# Fitting a nanobody to a polar protein surface

A surface rich in charged and hydrogen-bonding groups is already well served by water. A binder that covers it must replace the interactions it displaces, matching charges and hydrogen bonds while also fitting the local shape. This is the problem posed by a site on cofactor assembly of complex C subunit B from Prochlorococcus, where helices, strands and loops present acidic, basic and hydroxyl-bearing side chains close together.

Target sequence: MIILCLVNAIAIDELSPSIQRSELIAALSSVSILLVGYLQKQVSINKPKKAVLEGTEAFYINAELPEILKNELAWGSKMILTATASSNIIIYYENKIVLKRGLFSTSVNSFKPGKTCISTSKSGKYISLVNTKYYPDKDEFESIVKNLPSLIVVPISTDGWIIVGGWSERCFTKSDEIWIEGWTKKLESIIING

Starting nanobody (VHH): EVQLVESGGGLVQAGGSLRLSCAASGFTFSSKAMGWYRQAPGKQRVVVASIYVGDSTDYPDSVKGRFTISRDNAKNTVYLQMNSLKPEDTAVYYCAKLVRPRDDADHWGQGTQVTVSS

Predicted starting complex, target first:
Amino acid sequence: MIILCLVNAIAIDELSPSIQRSELIAALSSVSILLVGYLQKQVSINKPKKAVLEGTEAFYINAELPEILKNELAWGSKMILTATASSNIIIYYENKIVLKRGLFSTSVNSFKPGKTCISTSKSGKYISLVNTKYYPDKDEFESIVKNLPSLIVVPISTDGWIIVGGWSERCFTKSDEIWIEGWTKKLESIIING
Amino acid sequence: EVQLVESGGGLVQAGGSLRLSCAASGFTFSSKAMGWYRQAPGKQRVVVASIYVGDSTDYPDSVKGRFTISRDNAKNTVYLQMNSLKPEDTAVYYCAKLVRPRDDADHWGQGTQVTVSS
């Protein structure tokens, strides 16, 4: 509407067409510069920040697991934590935690799978939450670490999950997601086939 | 070893109700997803109900609102409540232990016959 009003007002004024065109260009340039400046400010405000996460370092693998599975868990969890911007990894299987490694809240042992985990079990597809700030079911993961900025949930069979938490929003690349899902499928094969 | 034993099948009139039971043993029952399948003569076995961890359920449209799956972890038993039965529901009903969603089971029961007469 403003652009139409400006064009209409300029079309009525006949006093000096070359001066009027210069004023129109200047006015449109001024509006464009302000709009670009406003949009750039909005984009800069949205830069991801590393979260300050509170917790205690832990490393636990369930001792009753087969040796081949324990070895795979120890190796793969280390590779994920060192190769990605992950802060923690937890694996829940058959109603218990079978692996936790990295940074955890004191309440981590109370973790239970909720709506997000169950939805991955039903779909068979992983979920990547690049920003948990606006996720309505984020309370599901608060017992692991409070205010995790990002996380990946990958299902194992129908009763297991790998949950990998990030240090910052959008810190996991697509390559990271593919590797975590691929490792999860390897674990699933070991668990199902024995 | 995993064992699944169905019971509760039989003959029922159209519009009637029937409750199937499946007693399970040989695995950690409370953690596993369970399902009910049916197989009509000359047709493929198809899923009619699934129950996952946290008692989340899933049904195909053909039975949604009429069939209800539930479980009792204290008794290691899964149930299928079938209401408003139709002649099209006539089939052998199987209990299954799921390893992946919807159509990937690794153990089956012997089946129980359900016959719905008009």
């Amino acid at each position: 509407m403003i652009i139409l009003c400006l064009v209409n007002a300029i079309a009525i004024d006949e006093l000096s067409p070359s001066i009027q065109r210069s004023e129109l260009i200047a006015a449109l340039s001024s509006v464009s510069i302000l709009l670009v400046g406003y949009l750039q400010k909005q984009v800069s405000i949205n830069k991801p920040k590393k979260a300050v996460l509170e917790g205690t370092e832990a490393f636990y693998i369930n001792a009753e697991l087969p040796e081949i599975l324990k070895n795979e868990l120890a190796w793969g969890s280390k590779m994920i934590l060192t190769a990605t911007a992950s802060s923690n990894i937890i694996i829940y299987y058959e109603n218990k935690i079978v692996l936790k490694r990295g940074l955890f809240s004191t309440s981590v042992n109370s973790f239970k799978p909720g709506k997000t985990c169950i939805s991955t079990s039903k779909s068979g597809k992983y979920i990547s939450l690049v920003n948990t700030k606006y996720y309505p079911d984020k309370d599901e993961f608060e017992s692991i670490v409070k205010n995790l900025p990002s996380l990946i949930v990958v299902p194992i069979s129908t009763d297991g999950w790998i949950i990998v938490g990030g240090w910052s929003e959008r810190c996991f690349t697509k390559s990271d997601e593919i590797w975590i899902e691929g490792w999860t499928k390897k674990l699933e094969s070991i668990i199902i086939n024995g | 070893e995993v064992q699944l034993v169905e019971s509760g099948g039989g003959l029922v009139q159209a519009g009637g109700s029937l409750r199937l039971s499946c007693a399970a043993s040989g695995f950690t029952f409370s953690s596993k997803a369970m399902g009910w399948y049916r197989q009509a003569p000359g047709k493929q076995r198809v899923v009619v109900a699934s129950i996952y961890v946290g008692d989340s359920t899933d049904y195909p449209d053909s039975v949604k609102g009429r069939f209800t799956i539930s479980r009792d972890n204290a008794k290691n038993t899964v149930y299928l409540q079938m209401n408003s039965l139709k002649p099209e529901d006539t089939a052998v009903y199987y209990c299954a232990k799921l390893v992946r969603p919807r159509d990937d089971a690794d153990h089956w029961g012997q089946g129980t016959q359900v016959t719905v007469s008009s």

All structures and changes in binding described here are computed rather than measured. Residues are numbered sequentially along each chain, not by an antibody convention. The nanobody meets the target through its three binding loops, CDR1, CDR2 and CDR3, and each candidate is made from, and compared with, the best design so far.

## 1. R100I

The sequence containing R100I is predicted to bind the target far more loosely. In the starting design, Arg100 of CDR3 forms a salt bridge with Glu188 on a target helix. With isoleucine, the nanobody cannot be placed reliably, so its new contacts are unknown. A likely cause is that a short hydrocarbon side chain offers the carboxylate neither charge nor hydrogen bonds. Arg100 stays.

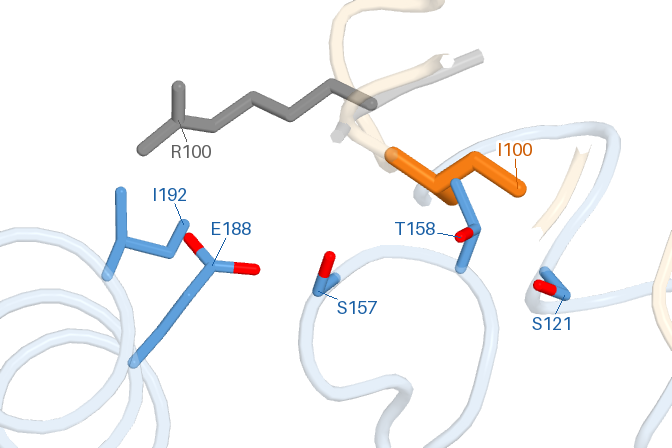
R100I is laid onto the earlier design's pose near target Ser157 and Glu188, with the old side chain gray, the new one orange and target residues blue. Dashes in these pictures mark polar contacts in a single prediction; only those that persist from model to model count as bonds in the text.

## 2. S30L

In predicted binding, S30L roughly matches the best design so far. Ser30 in CDR1 hydrogen-bonds to target Asn95, whereas leucine only grazes that loop residue. This bond seems to contribute little on balance, perhaps because water can replace it. The edit is not kept.

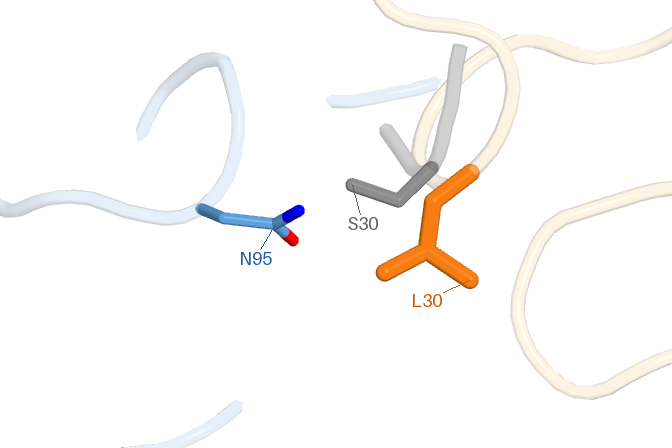
S30L is shown beside target Asn95.

## 3. V99D

The V99D variant shows much poorer computed binding. Val99 in CDR3 hydrogen-bonds through its backbone to target Ser157, and the variant has no dependable binding geometry. Aspartate has the same backbone groups, so that contact alone does not explain the loss. The new charge may be costly to bury or may reshape the loop. Valine is retained.

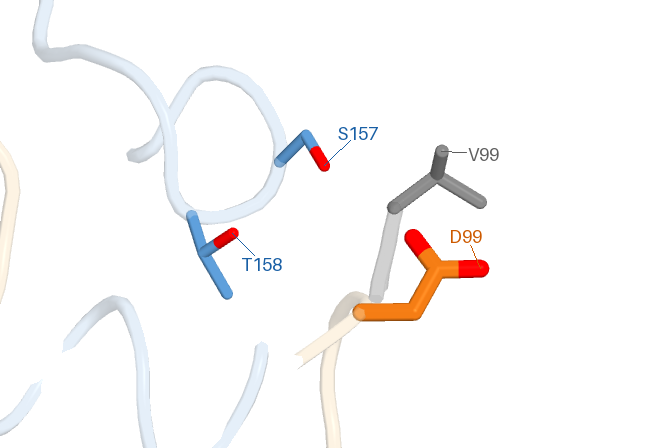
V99D is shown with target Ser157 and Thr158.

## 4. P101S

In the model, P101S leaves the binder about as sticky toward the target as before. Pro101 in CDR3 rests against target Lys122 and Gly124, while serine only brushes the target's Ser121 to Gly124 stretch and Thr158.

Elsewhere, binder Tyr52 gains packing with target Ile118 and Ser121, and binder Val99 gains a main-chain hydrogen bond with target Thr158. However, binder Ser31 loses its hold on target Asp159, and binder Lys32 its packing against target Glu94. These shifts plausibly cancel, and the starting design stands.

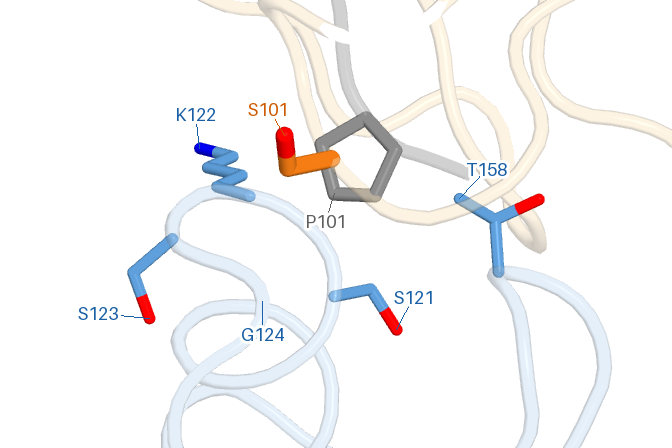
P101S is shown with target Ser121, Lys122, Gly124 and Thr158.

## 5. Y52R

The prediction places Y52R far below the best design so far. Tyr52 in CDR2 lies against target Lys122, but the arginine variant yields no trustworthy complex. An aromatic ring can cover the hydrocarbon portion of a lysine, whereas arginine would bring two positive charges together, which may explain the loss. The edit is dropped.

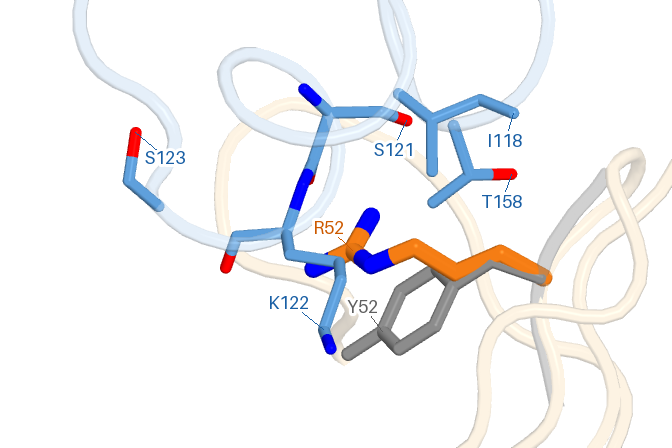
Y52R is laid onto the earlier design's pose near target Ser121, Lys122 and Thr158.

## 6. T28Y

The sequence containing T28Y is predicted to bind far more tightly. Thr28 in CDR1 makes no consistent contact with the target. Tyrosine reaches the target loop at Glu94 and Asn95, lying against both and hydrogen-bonding to Asn95. Its length and polar tip probably let an idle position extend the interface. T28Y is carried forward.

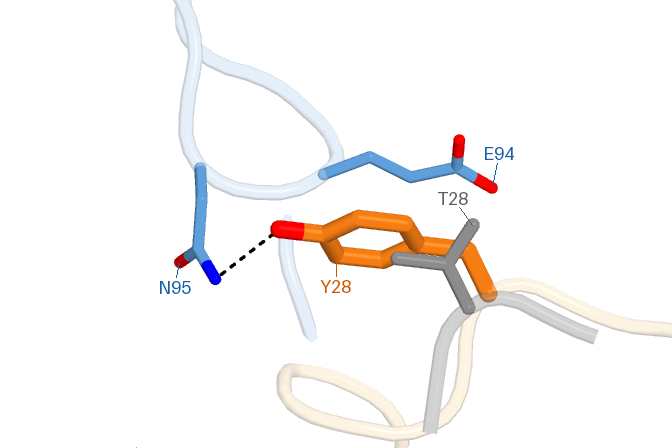
T28Y is shown with target Glu94 and Asn95.

## 7. P101S with Tyr28 present

This time, P101S greatly underperforms the best design so far in predicted binding. Proline again rests against target Lys122 and Gly124, but the serine variant now has no well-defined placement. The contacts do not explain the difference from candidate 4. An edit tolerated in one sequence evidently needs retesting in another, and this one is not adopted.

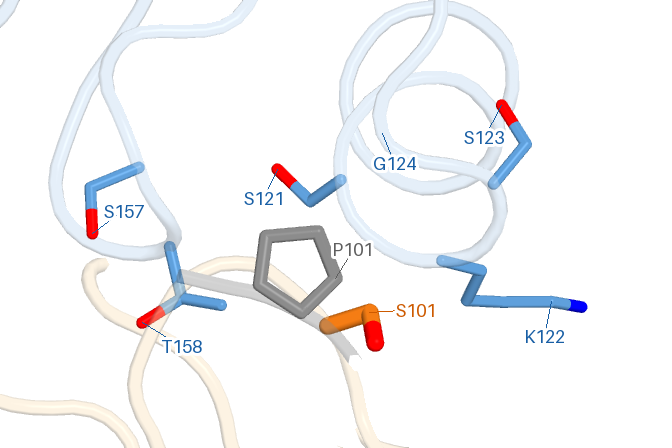
P101S is shown with target Lys122, Gly124, Ser157 and Thr158.

## 8. R100T

The R100T variant shows much poorer predicted binding. The edit removes the arginine that pairs with target Glu188 and leaves the structure of the complex uncertain. Threonine is polar yet fares badly, as isoleucine does, which suggests that a hydroxyl cannot stand in for arginine's reach and charge. Arg100 is kept.

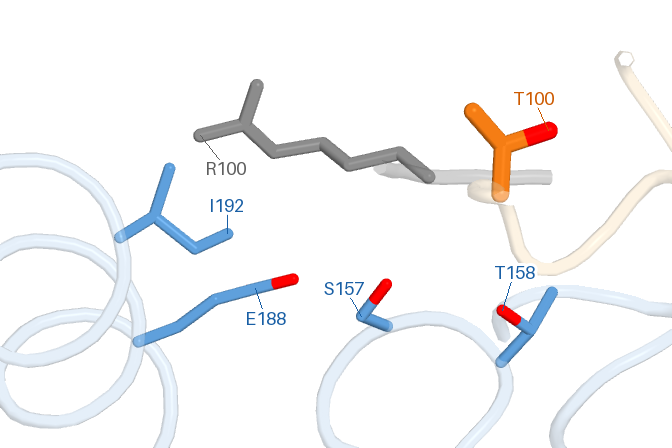
R100T is shown with target Ser157, Thr158, Glu188 and Ile192.

## 9. A33R

A33R is computed to render the binder far less sticky. Ala33 in CDR1 sits against target Thr158 and hydrogen-bonds to it through the backbone. No reliable arrangement emerges with arginine. So close an approach probably leaves room for a methyl group but not for a long, charged side chain. Alanine remains.

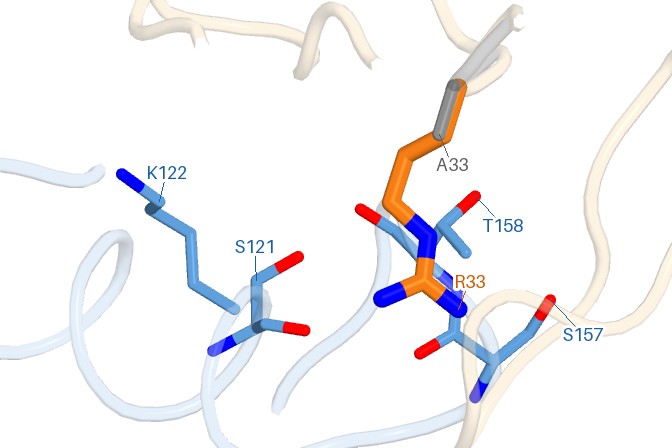
A33R is laid onto the earlier design's pose near target Lys122 and Thr158.

## 10. Y52W

Modelled binding places Y52W above the best design so far. Where tyrosine lies against target Lys122, tryptophan also covers target Ser121 and Thr158. The lysine changes partners too, losing a hydrogen bond to the backbone of binder Thr57 and gaining a salt bridge with binder Asp58. Taken with Y52R, this suggests that the position suits a broad, uncharged ring, though the new charge pair may share the credit. Y52W joins T28Y.

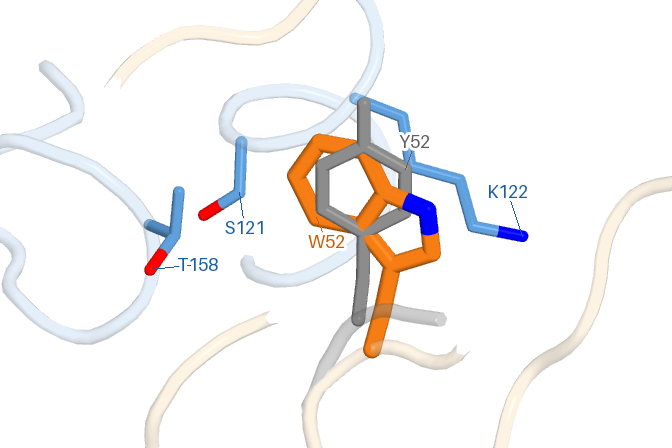
Y52W is shown with target Ser121, Lys122 and Thr158.

## 11. K32R

K32R is predicted to perform about as well as the best design so far. Lys32 in CDR1 hydrogen-bonds to target Tyr93 and lies against target Glu94 and Asp159, forming salt bridges with both. Arginine keeps the Asp159 bridge and hydrogen-bonds instead to target Ser157 and Thr158.

The backbone of binder Leu98 also gains a hydrogen bond to target Thr158, while binder Ser30 loses its bond to target Asn95. One polar network appears to replace another of similar worth, and lysine stays.

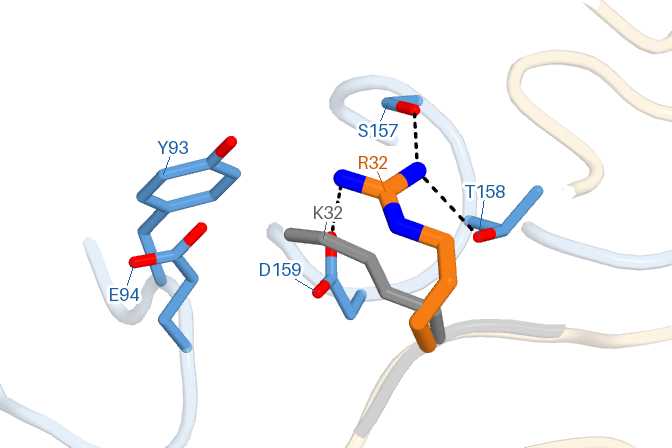
K32R is shown with target Tyr93, Glu94, Ser157, Thr158 and Asp159.

## 12. S56Y

The S56Y variant shows poorer modelled binding. Ser56 in CDR2 hydrogen-bonds to target Lys122, whereas tyrosine leans on target Gly114, Lys115 and Ile118. Binder Trp52 gains contact with target Ile118, but binder Val53 loses its packing against target Asp159. The added surface apparently fails to repay the interactions given up, so serine is retained.

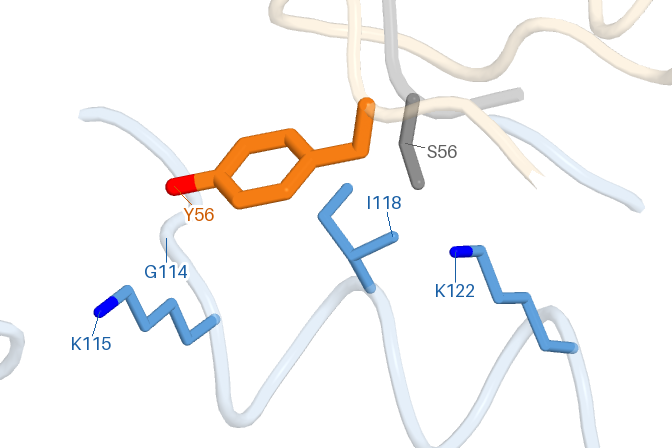
S56Y is shown with target Gly114, Lys115, Ile118 and Lys122.

## 13. D58T

D58T is expected to make the binder much less sticky. Asp58 in CDR2 forms the salt bridge with target Lys122 that appears in candidate 10. Neutral threonine cannot supply it, and the variant cannot be positioned with confidence. This suggests that the charge pair matters once Trp52 is present. The edit is discarded.

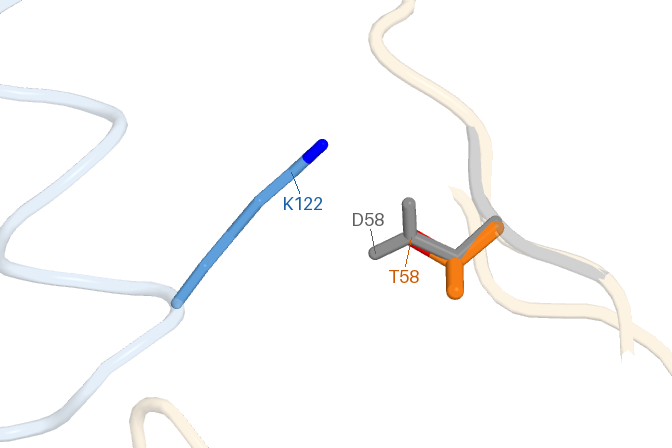
D58T is laid onto the earlier design's pose beside target Lys122.

## 14. P101G

The prediction ranks P101G above the best design so far. Proline lies against target Lys122, Ser123 and Gly124, while glycine makes a hydrogen bond between its own backbone and that of target Ser121. Next door, binder Arg100 gains packing with target Ser121 and Pro155 and a hydrogen bond to the backbone of target Gly124. In exchange, binder Tyr28 loses packing with target Asn95, and binder Val99 its backbone bond to target Ser157.

Replacing proline frees a backbone NH, but serine does that too without benefit in the earlier designs. Glycine's small size and wider range of backbone angles may be what lets the loop settle. P101G is carried forward.

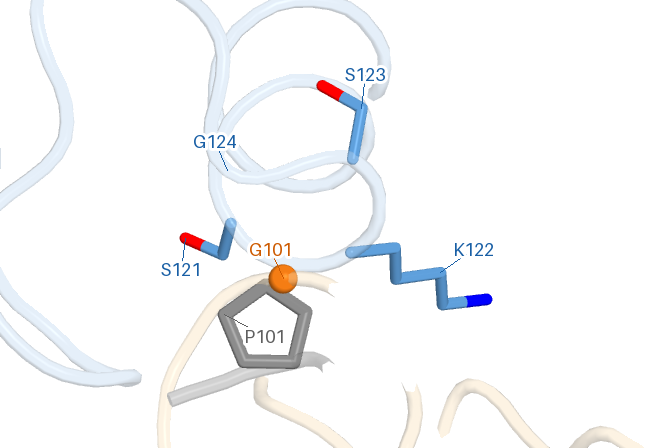
P101G is shown with target Ser121, Lys122, Ser123 and Gly124.

## 15. L98G

The L98G variant shows far poorer predicted binding. Leu98 in CDR3 makes only glancing contact with target Thr158, yet glycine leaves the binding geometry unresolved. Direct contacts do not account for so large an effect; leucine may instead support the shape of the loop. It stays in place.

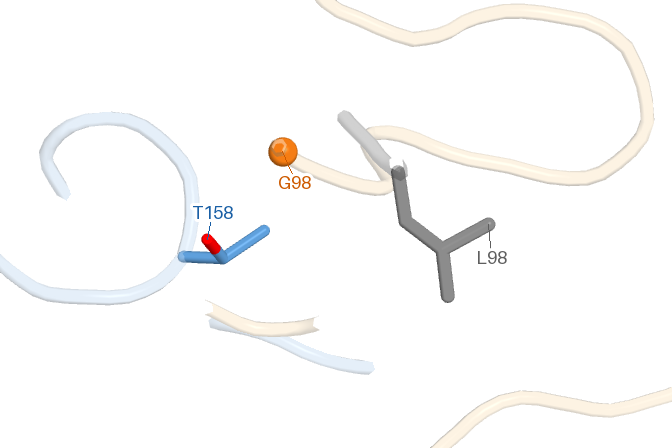
L98G is shown beside target Thr158.

## 16. D58E

The sequence containing D58E is computed to bind about as tightly as the best design so far. Glutamate preserves the salt bridge with target Lys122 and adds packing against it. Binder Val99 regains its backbone bond to target Ser157, but binder Arg100 loses its contacts with target Ser121, Gly124 and Pro155. Set beside D58T, this suggests that negative charge matters more here than exact length. Aspartate is kept.

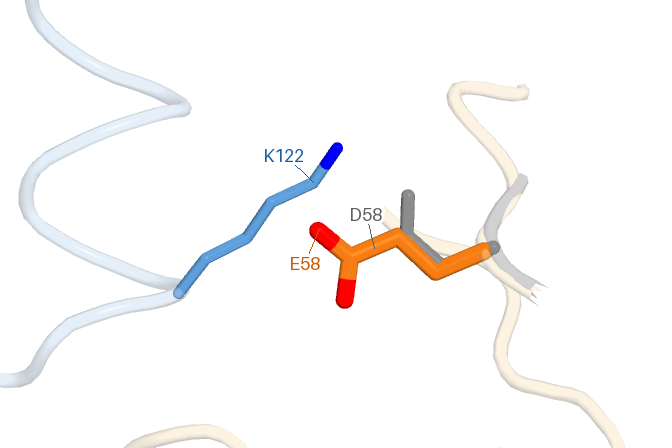
D58E is shown beside target Lys122.

## 17. R100W

In predicted binding, R100W falls far short of the best design so far. Arg100 now lies against target Ser121, Pro155, Ser157 and Glu188, pairing with the glutamate and hydrogen-bonding to the backbone of target Gly124. Tryptophan gives no dependable model of the complex. Bulk seems no substitute for a flexible, positively charged side chain, consistent with the isoleucine and threonine results. Arginine remains.

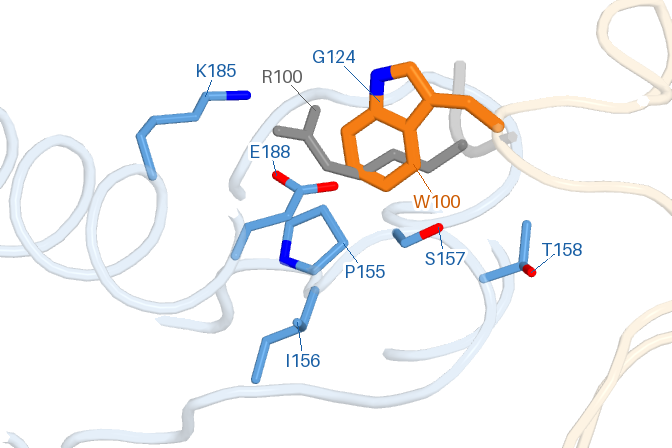
R100W is shown with target Gly124, Pro155, Ser157 and Glu188.

## The resulting design and what the target favors

The best design overall carries T28Y/Y52W/P101G. Its predicted binding is far better than that of the starting nanobody, and its interface is modelled with confidence.

Final sequence: EVQLVESGGGLVQAGGSLRLSCAASGFYFSSKAMGWYRQAPGKQRVVVASIWVGDSTDYPDSVKGRFTISRDNAKNTVYLQMNSLKPEDTAVYYCAKLVRGRDDADHWGQGTQVTVSS

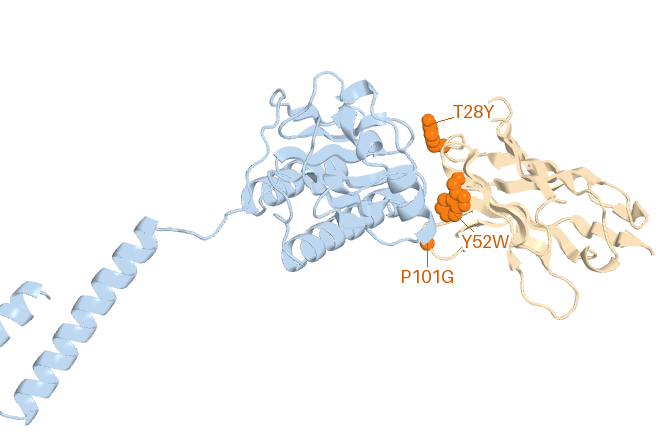
The final complex is shown with the target pale blue, the binder pale orange and the T28Y/Y52W/P101G edits as orange spheres.

The predictions favor a binder that answers each charged patch with the opposite charge. Binder Arg100 pairs with target Glu188, either acidic residue at binder position 58 pairs with target Lys122, and lysine or arginine at binder position 32 pairs with target Asp159.

Around these pairs, they favor aromatic rings in particular places: tyrosine at binder position 28 to reach target Glu94 and Asn95, and tryptophan at 52 to cover target Ser121, Lys122 and Thr158. Small residues are preferred at other binder positions, with alanine at 33, serine at 56 and glycine at 101. Binder Leu98 and Val99 are best retained, possibly for the shape of CDR3, while position 30 tolerates leucine. Binder Ser31 and Val53 also contact target Asp159, but their preferences are untested.

The predictions argue against removing the binder's charge at 58 or 100, introducing arginine at 33 or 52 or aspartate at 99, and trading the hydrogen bond at 56 for bulk.